How do you hold on to a surface where greasy side chains sit among charges and exposed backbone? The target here, a Nif11 family protein from Nonomuraea, poses that problem across several helices and their connecting loops. A binder has to cover the nonpolar patches without stranding the polar groups beside them.

The target sequence: MASRDDAVDRVRTALSFIDQCLESPERQAELERLQTFEEVRRYAADEGFELEHTAFAEAMKIAVDQSLERSGIPEWIRHRVHAPVHD

The starting design, a 93-residue helical minibinder: SEEEEELEELAEEALKAFEKAVRIKNRRFRRAADIFMKELAEIMEQEEADEEEEEELDRELAMLFKMFLRIMRKIPREYEELIRIMEELEEEQ

Predicted starting complex, target first:
Amino acid sequence: MASRDDAVDRVRTALSFIDQCLESPERQAELERLQTFEEVRRYAADEGFELEHTAFAEAMKIAVDQSLERSGIPEWIRHRVHAPVHD
Amino acid sequence: SEEEEELEELAEEALKAFEKAVRIKNRRFRRAADIFMKELAEIMEQEEADEEEEEELDRELAMLFKMFLRIMRKIPREYEELIRIMEELEEEQ
């Protein structure tokens, strides 16, 4: 039976593939020419990643959520810029 | 000294310009991410698929991946590096 550990492993695999794609404009350009997930799966398999569509969708969701959390300005910068001026 | 005051003013002006630029980019990114998340959720909620629906899902997932790649480009790494540089400047003060 597929277990929770197997599902987590599949998501981790998809995240690893996504991380490599985001670091490489050349891979992004190659991937943007593909028209089906089956083509993406074959591309990833050639790179050593076995993708499953549910785990891949979940990985994209996680990556966007993490980017939303990181896109904020650090609090110390915001505090420095908006610190009140005395007198 | 006068030079230290001028540098502090320039640093504050740079921080304000940087904060404003990041805020504009974050707003655009959030709008695009919201659209992406809604479309992805619709695909993930499909419970039954015959062969025709699987082929359509296959193309839709690839289209969403292309949208994902474009969304993730909207947060340039230059902003992350600049934040790190500003953190080093704060430590040296």

Every structure and binding effect below is a computed best guess, and none has been measured. Each variant is built on the best design so far, called the reference, and compared with it.

How would D58I, in binder helix 2, change the interaction with the target?

Prediction: It would weaken it. Binder Asp58 hydrogen-bonds to the backbone of Phe37 and Glu38, at the start of a target helix. Isoleucine touches target Phe37 and His53 but loses those bonds. A helix's first turn has free backbone NH groups, which probably explains the preference for a carboxylate.

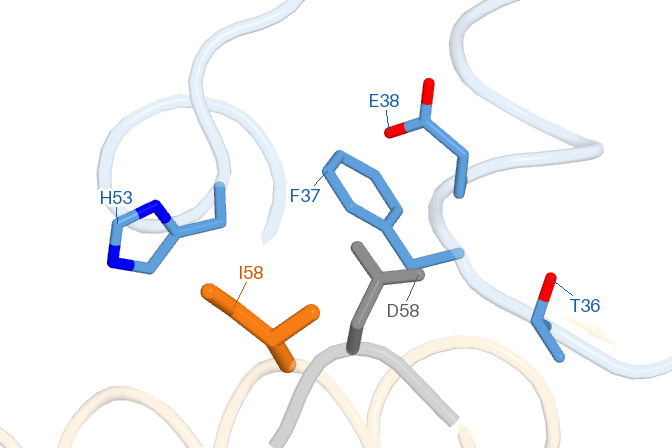
D58I beside target Thr36, Phe37, Glu38 and His53, with the old side chain gray, the new one orange and target residues blue. In every panel, a dashed line is a polar contact in that particular model; a bond that most other predictions lack is treated as absent in the text.

Would E8R, in binder helix 1, tighten or loosen the grip?

Prediction: Tighten it. Binder Glu8 has no lasting contact, whereas arginine hydrogen-bonds to the backbone of target Arg80. The binder also shifts, bringing its Glu12 against target Val81 and its Phe18 against target Ile73. Either the bond or the new seating could be responsible. E8R joins the reference.

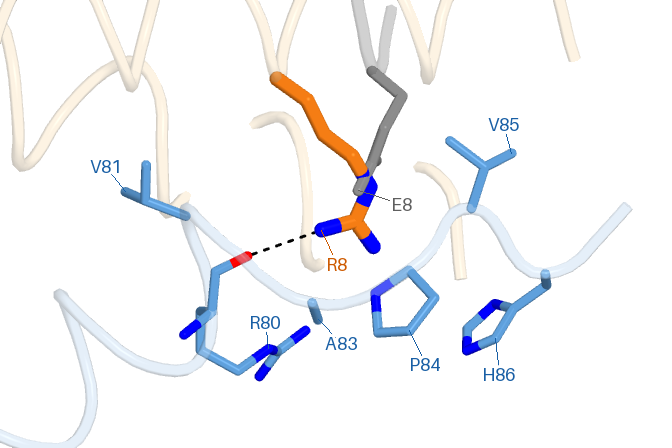
E8R near target Arg80, Val81 and Ala83 through His86, with the old binder laid onto the new pose.

Is this binder improved by L57S, in helix 2?

Prediction: It appears not; binding worsens. Binder Leu57 has no steady partner on the target, and serine only grazes target His53, yet the pose moves. Serine is less helix-friendly and less hydrophobic, so the cost may lie in the binder's own structure.

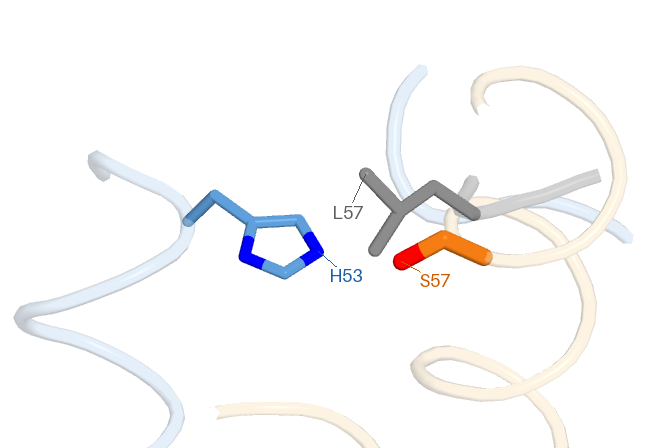
L57S beside target His53.

What's the verdict on F68Y, in binder helix 2?

Prediction: Unfavourable, with weaker binding. Binder Phe68 nestles among target Ile18, Leu22, Met60, Ala63 and Val64. Tyrosine keeps most of these neighbours but loses Met60. Its hydroxyl is probably costly to bury in so nonpolar a pocket.

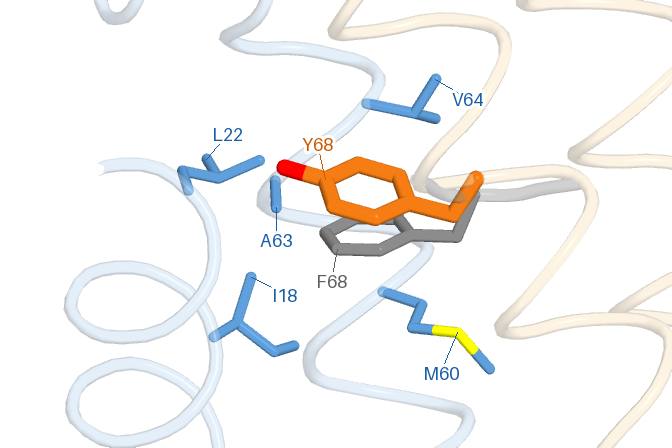
F68Y among target Ile18, Leu22, Met60, Ala63 and Val64.

Which binds more tightly, the reference or a variant with E4L and K25V in helix 1?

Prediction: The reference does. Neither position holds a steady target contact before or after. Binder Arg8, Glu12 and Phe18 lose interactions, but the contacts do not reveal why.

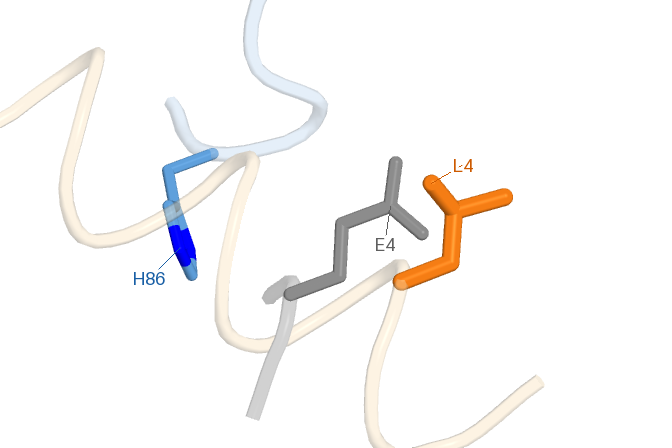
E4L with target His86.

How would you characterise the outcome of E19W, in binder helix 1?

Prediction: Impaired binding. Binder Glu19 forms a salt bridge with target Arg78. Tryptophan instead lies against target Ile73, Ile77, Val81 and His82, and the binder shifts. The added nonpolar contact apparently cannot repay the lost charge pair and altered seating.

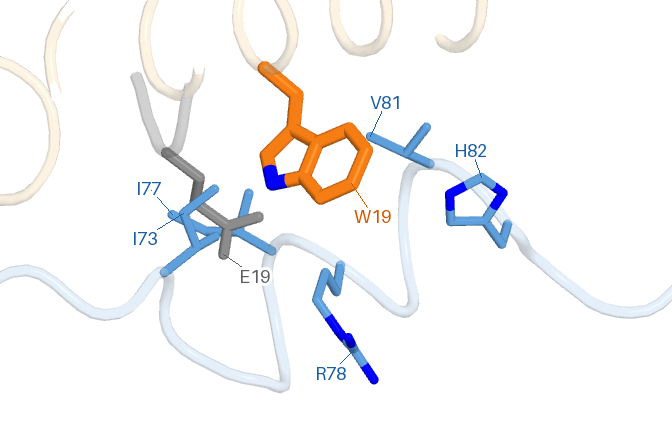
E19W among target Ile73, Ile77, Arg78, Val81 and His82, with the old binder laid onto the new pose.

How would A62L with F68Y, both in binder helix 2, change the interaction?

Prediction: They would weaken it greatly. Binder Ala62 touches target Thr36, and leucine extends to Gln35 in the same loop. Tyrosine again loses target Met60. Because the drop exceeds that of F68Y alone, leucine seems to add harm in this pairing, perhaps by crowding the loop.

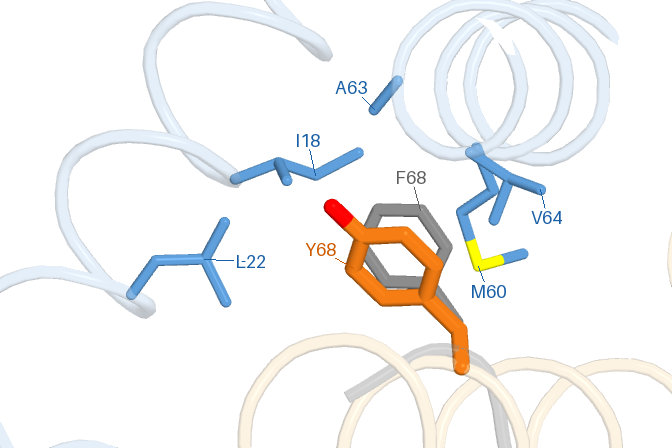
F68Y in the double variant, with target Ile18, Leu22, Met60, Ala63 and Val64.

Would R23K with N26D, in binder helix 1, tighten or loosen the grip?

Prediction: Loosen it. Binder Arg23 just brushes target Leu68, and lysine finds no steady partner. Binder Asn26 hydrogen-bonds to target Ser67 and the Val64 backbone, while aspartate moves to target Ser71 and Gly72 in a shifted pose. Losing the amide's hydrogen-bond donor may matter, though the two mutations cannot be separated.

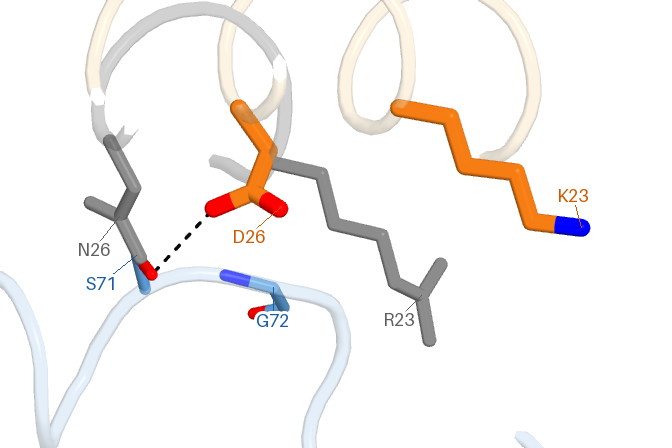
N26D and R23K with target Ser71 and Gly72, the old binder laid onto the new pose.

Is the binder improved by R23V, in helix 1?

Prediction: Apparently not; binding weakens. A glancing contact with target Leu68 becomes an equally faint one with Ile73, which explains little. Valine's branched side chain suits helices poorly and may contribute.

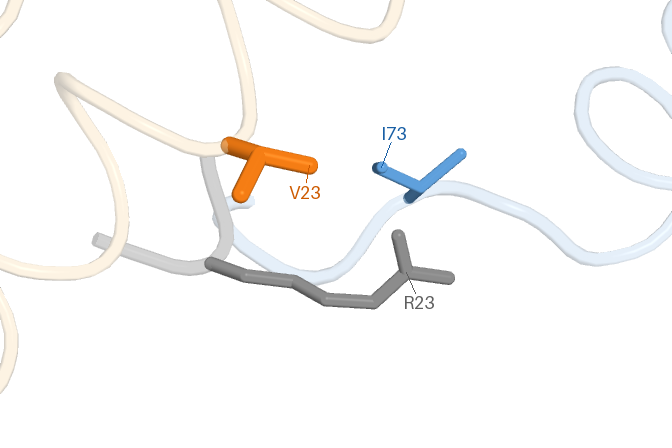
R23V near target Ile73, with the old binder laid onto the new pose.

What's the verdict on E19A, in binder helix 1?

Prediction: Unfavourable; binding weakens. Alanine gives up the salt bridge to target Arg78 and scarcely reaches target Ile73 as the pose shifts. With both large and small replacements faring worse, glutamate's charge or polarity looks more relevant than its size.

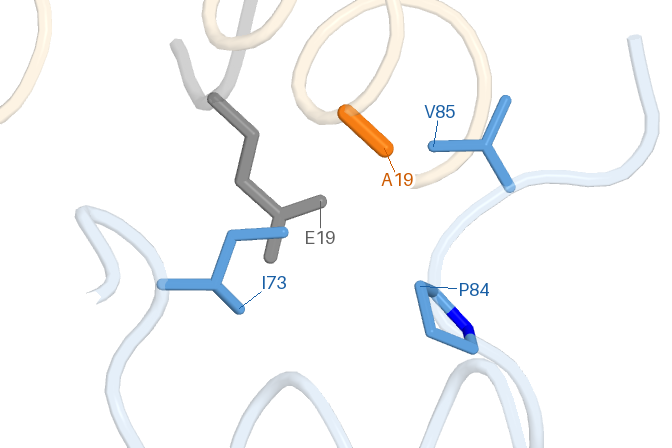
E19A with target Ile73, Pro84 and Val85, the old binder laid onto the new pose.

Which binds more tightly, the reference or a variant with L61N and L69R in helix 2?

Prediction: The reference, by a wide margin. Binder Leu61 rests against the rings of target Phe37, His53 and Phe56, while binder Leu69 skims target Leu22, Gln28, Leu31 and Glu32. The variant cannot be placed reliably on the target, so its contacts are unknown. Putting a polar amide in that aromatic cluster is a plausible cause, but the arginine could also be responsible.

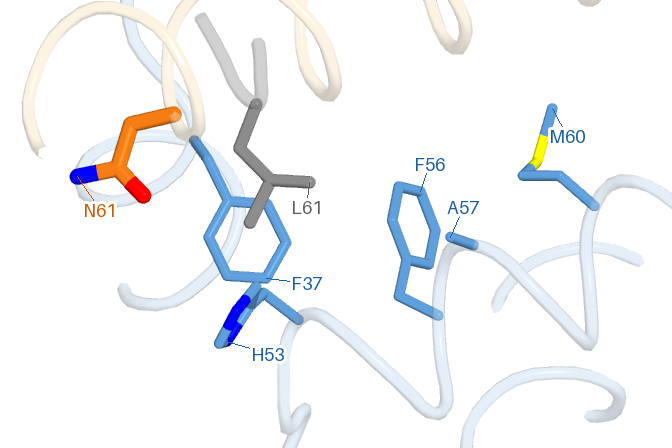
L61N with target Phe37, His53, Phe56, Ala57 and Met60.

How would you characterise the outcome of F29H with D34V, in binder helix 1?

Prediction: Impaired binding. Binder Phe29 covers target Met60, Lys61 and Val64, and binder Asp34 pairs with that same lysine. Histidine instead hydrogen-bonds to target Ser67, and valine makes no lasting contact. Nonpolar packing and a salt bridge vanish together, so either loss could matter.

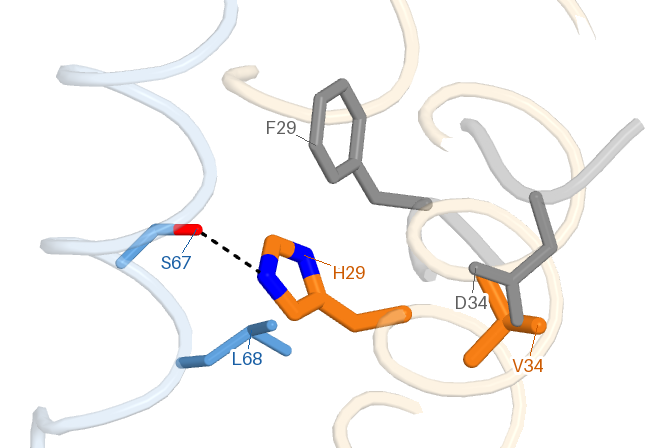
F29H and D34V with target Ser67 and Leu68, the old binder laid onto the new pose.

How would R30Y in binder helix 1, with M86F in helix 3, change the interaction?

Prediction: They would weaken it sharply. Binder Arg30 forms a salt bridge with target Asp65, which tyrosine trades for contact with target Leu68. Binder Met86 touches target Trp76, Ile77 and Arg80, whereas phenylalanine loses Arg80. The pose shifts, possibly because of the missing charge, the stiffer ring or both.

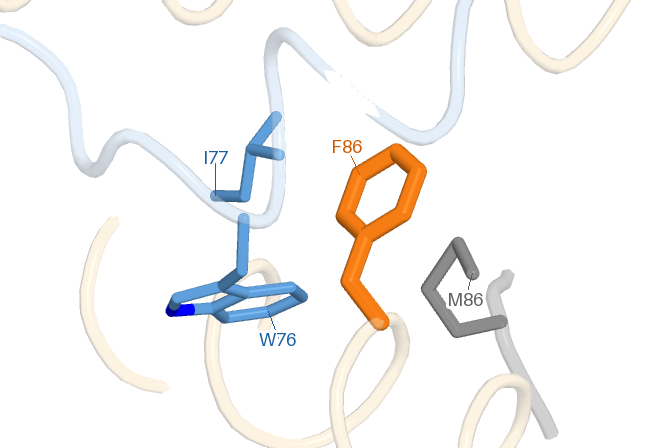
M86F beside target Trp76 and Ile77, with the old binder laid onto the new pose.

Would R8A with A33V, in binder helix 1, tighten or loosen the grip?

Prediction: Loosen it. Alanine cannot make binder Arg8's bond to the target Arg80 backbone. Binder Ala33 sits against target Lys61, while valine only grazes target Val64 and Leu68 in a shifted pose. This fits a useful role for the arginine, although the bulkier valine may share the blame.

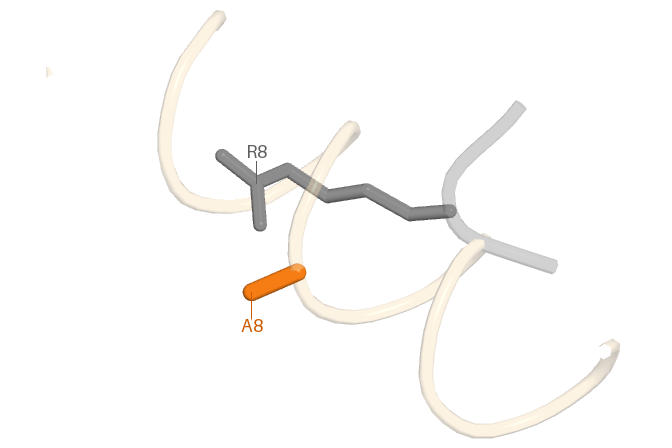
R8A with the old binder laid onto the new pose and no target residue close enough to draw.

Is the binder improved by I43A in helix 1, with D58E in helix 2?

Prediction: It appears so. Binder position 43 has no steady target contact either way. Binder Glu58 preserves aspartate's bonds to the backbone of target Phe37 and Glu38 and adds a hydrogen bond to target His53. The longer reach is an attractive explanation, but neither mutation is tested alone. Elsewhere, binder Glu12 gains a salt bridge with target Arg80 as binder Arg8 loses its bond there. Both mutations join the reference.

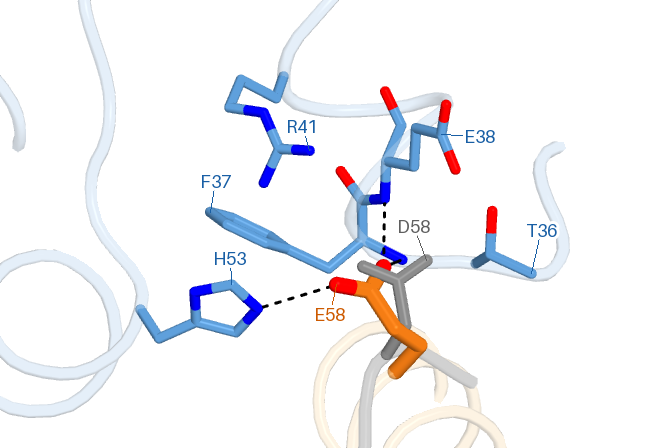
D58E with target Thr36, Phe37, Glu38, Arg41 and His53.

What's the verdict on F68Y in helix 2 of this new reference?

Prediction: Unfavourable, with weaker binding. Tyrosine picks up target Leu22 but once more loses Met60. The same result on a different background suggests that this pocket prefers a ring without a hydroxyl.

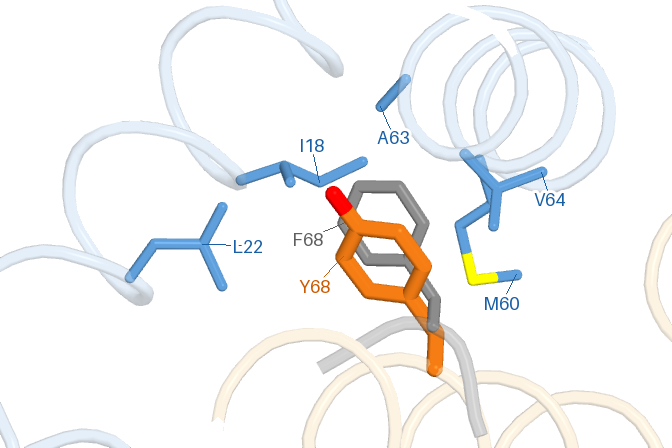
F68Y among target Ile18, Leu22, Met60, Ala63 and Val64.

The best design carries E8R, I43A and D58E. It is predicted to bind far better than the start, with a confidently modelled interface.

Its sequence: SEEEEELRELAEEALKAFEKAVRIKNRRFRRAADIFMKELAEAMEQEEADEEEEEELERELAMLFKMFLRIMRKIPREYEELIRIMEELEEEQ

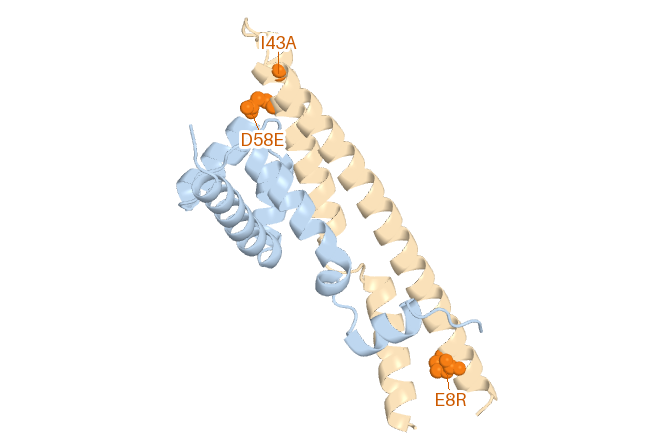
The final complex, with the target pale blue, the binder pale orange and the side chains from E8R, I43A and D58E as orange spheres.

So what does this target want? The predictions favour a nonpolar centre: binder Leu61 against target Phe37 and Phe56, and binder Phe29, Phe65 and Phe68 around target Met60. Binder Ile83 and Met86 cover a second patch around target Ile77. Support for binder Phe65 and Ile83 comes from modelled contacts alone.

Around that centre, the predictions favour matched polar groups. Binder position 58 suits a carboxylate facing the backbone of target Phe37 and Glu38. Binder Glu12, Arg30 and Asp34 complement target Arg80, Asp65 and Lys61, respectively. Arginine is favoured at binder position 8 and glutamate at 19, though their roles change: in the final model, Arg8 merely lies near the like-charged target Arg80, and Glu19 joins binder Arg23 in hydrogen-bonding to target His82.

The predictions argue against adding polar groups to the nonpolar centre, or trading charge pairs for hydrophobic bulk. They also favour caution with residues such as binder Leu57, where a side chain with no steady target contact can still influence how the binder sits.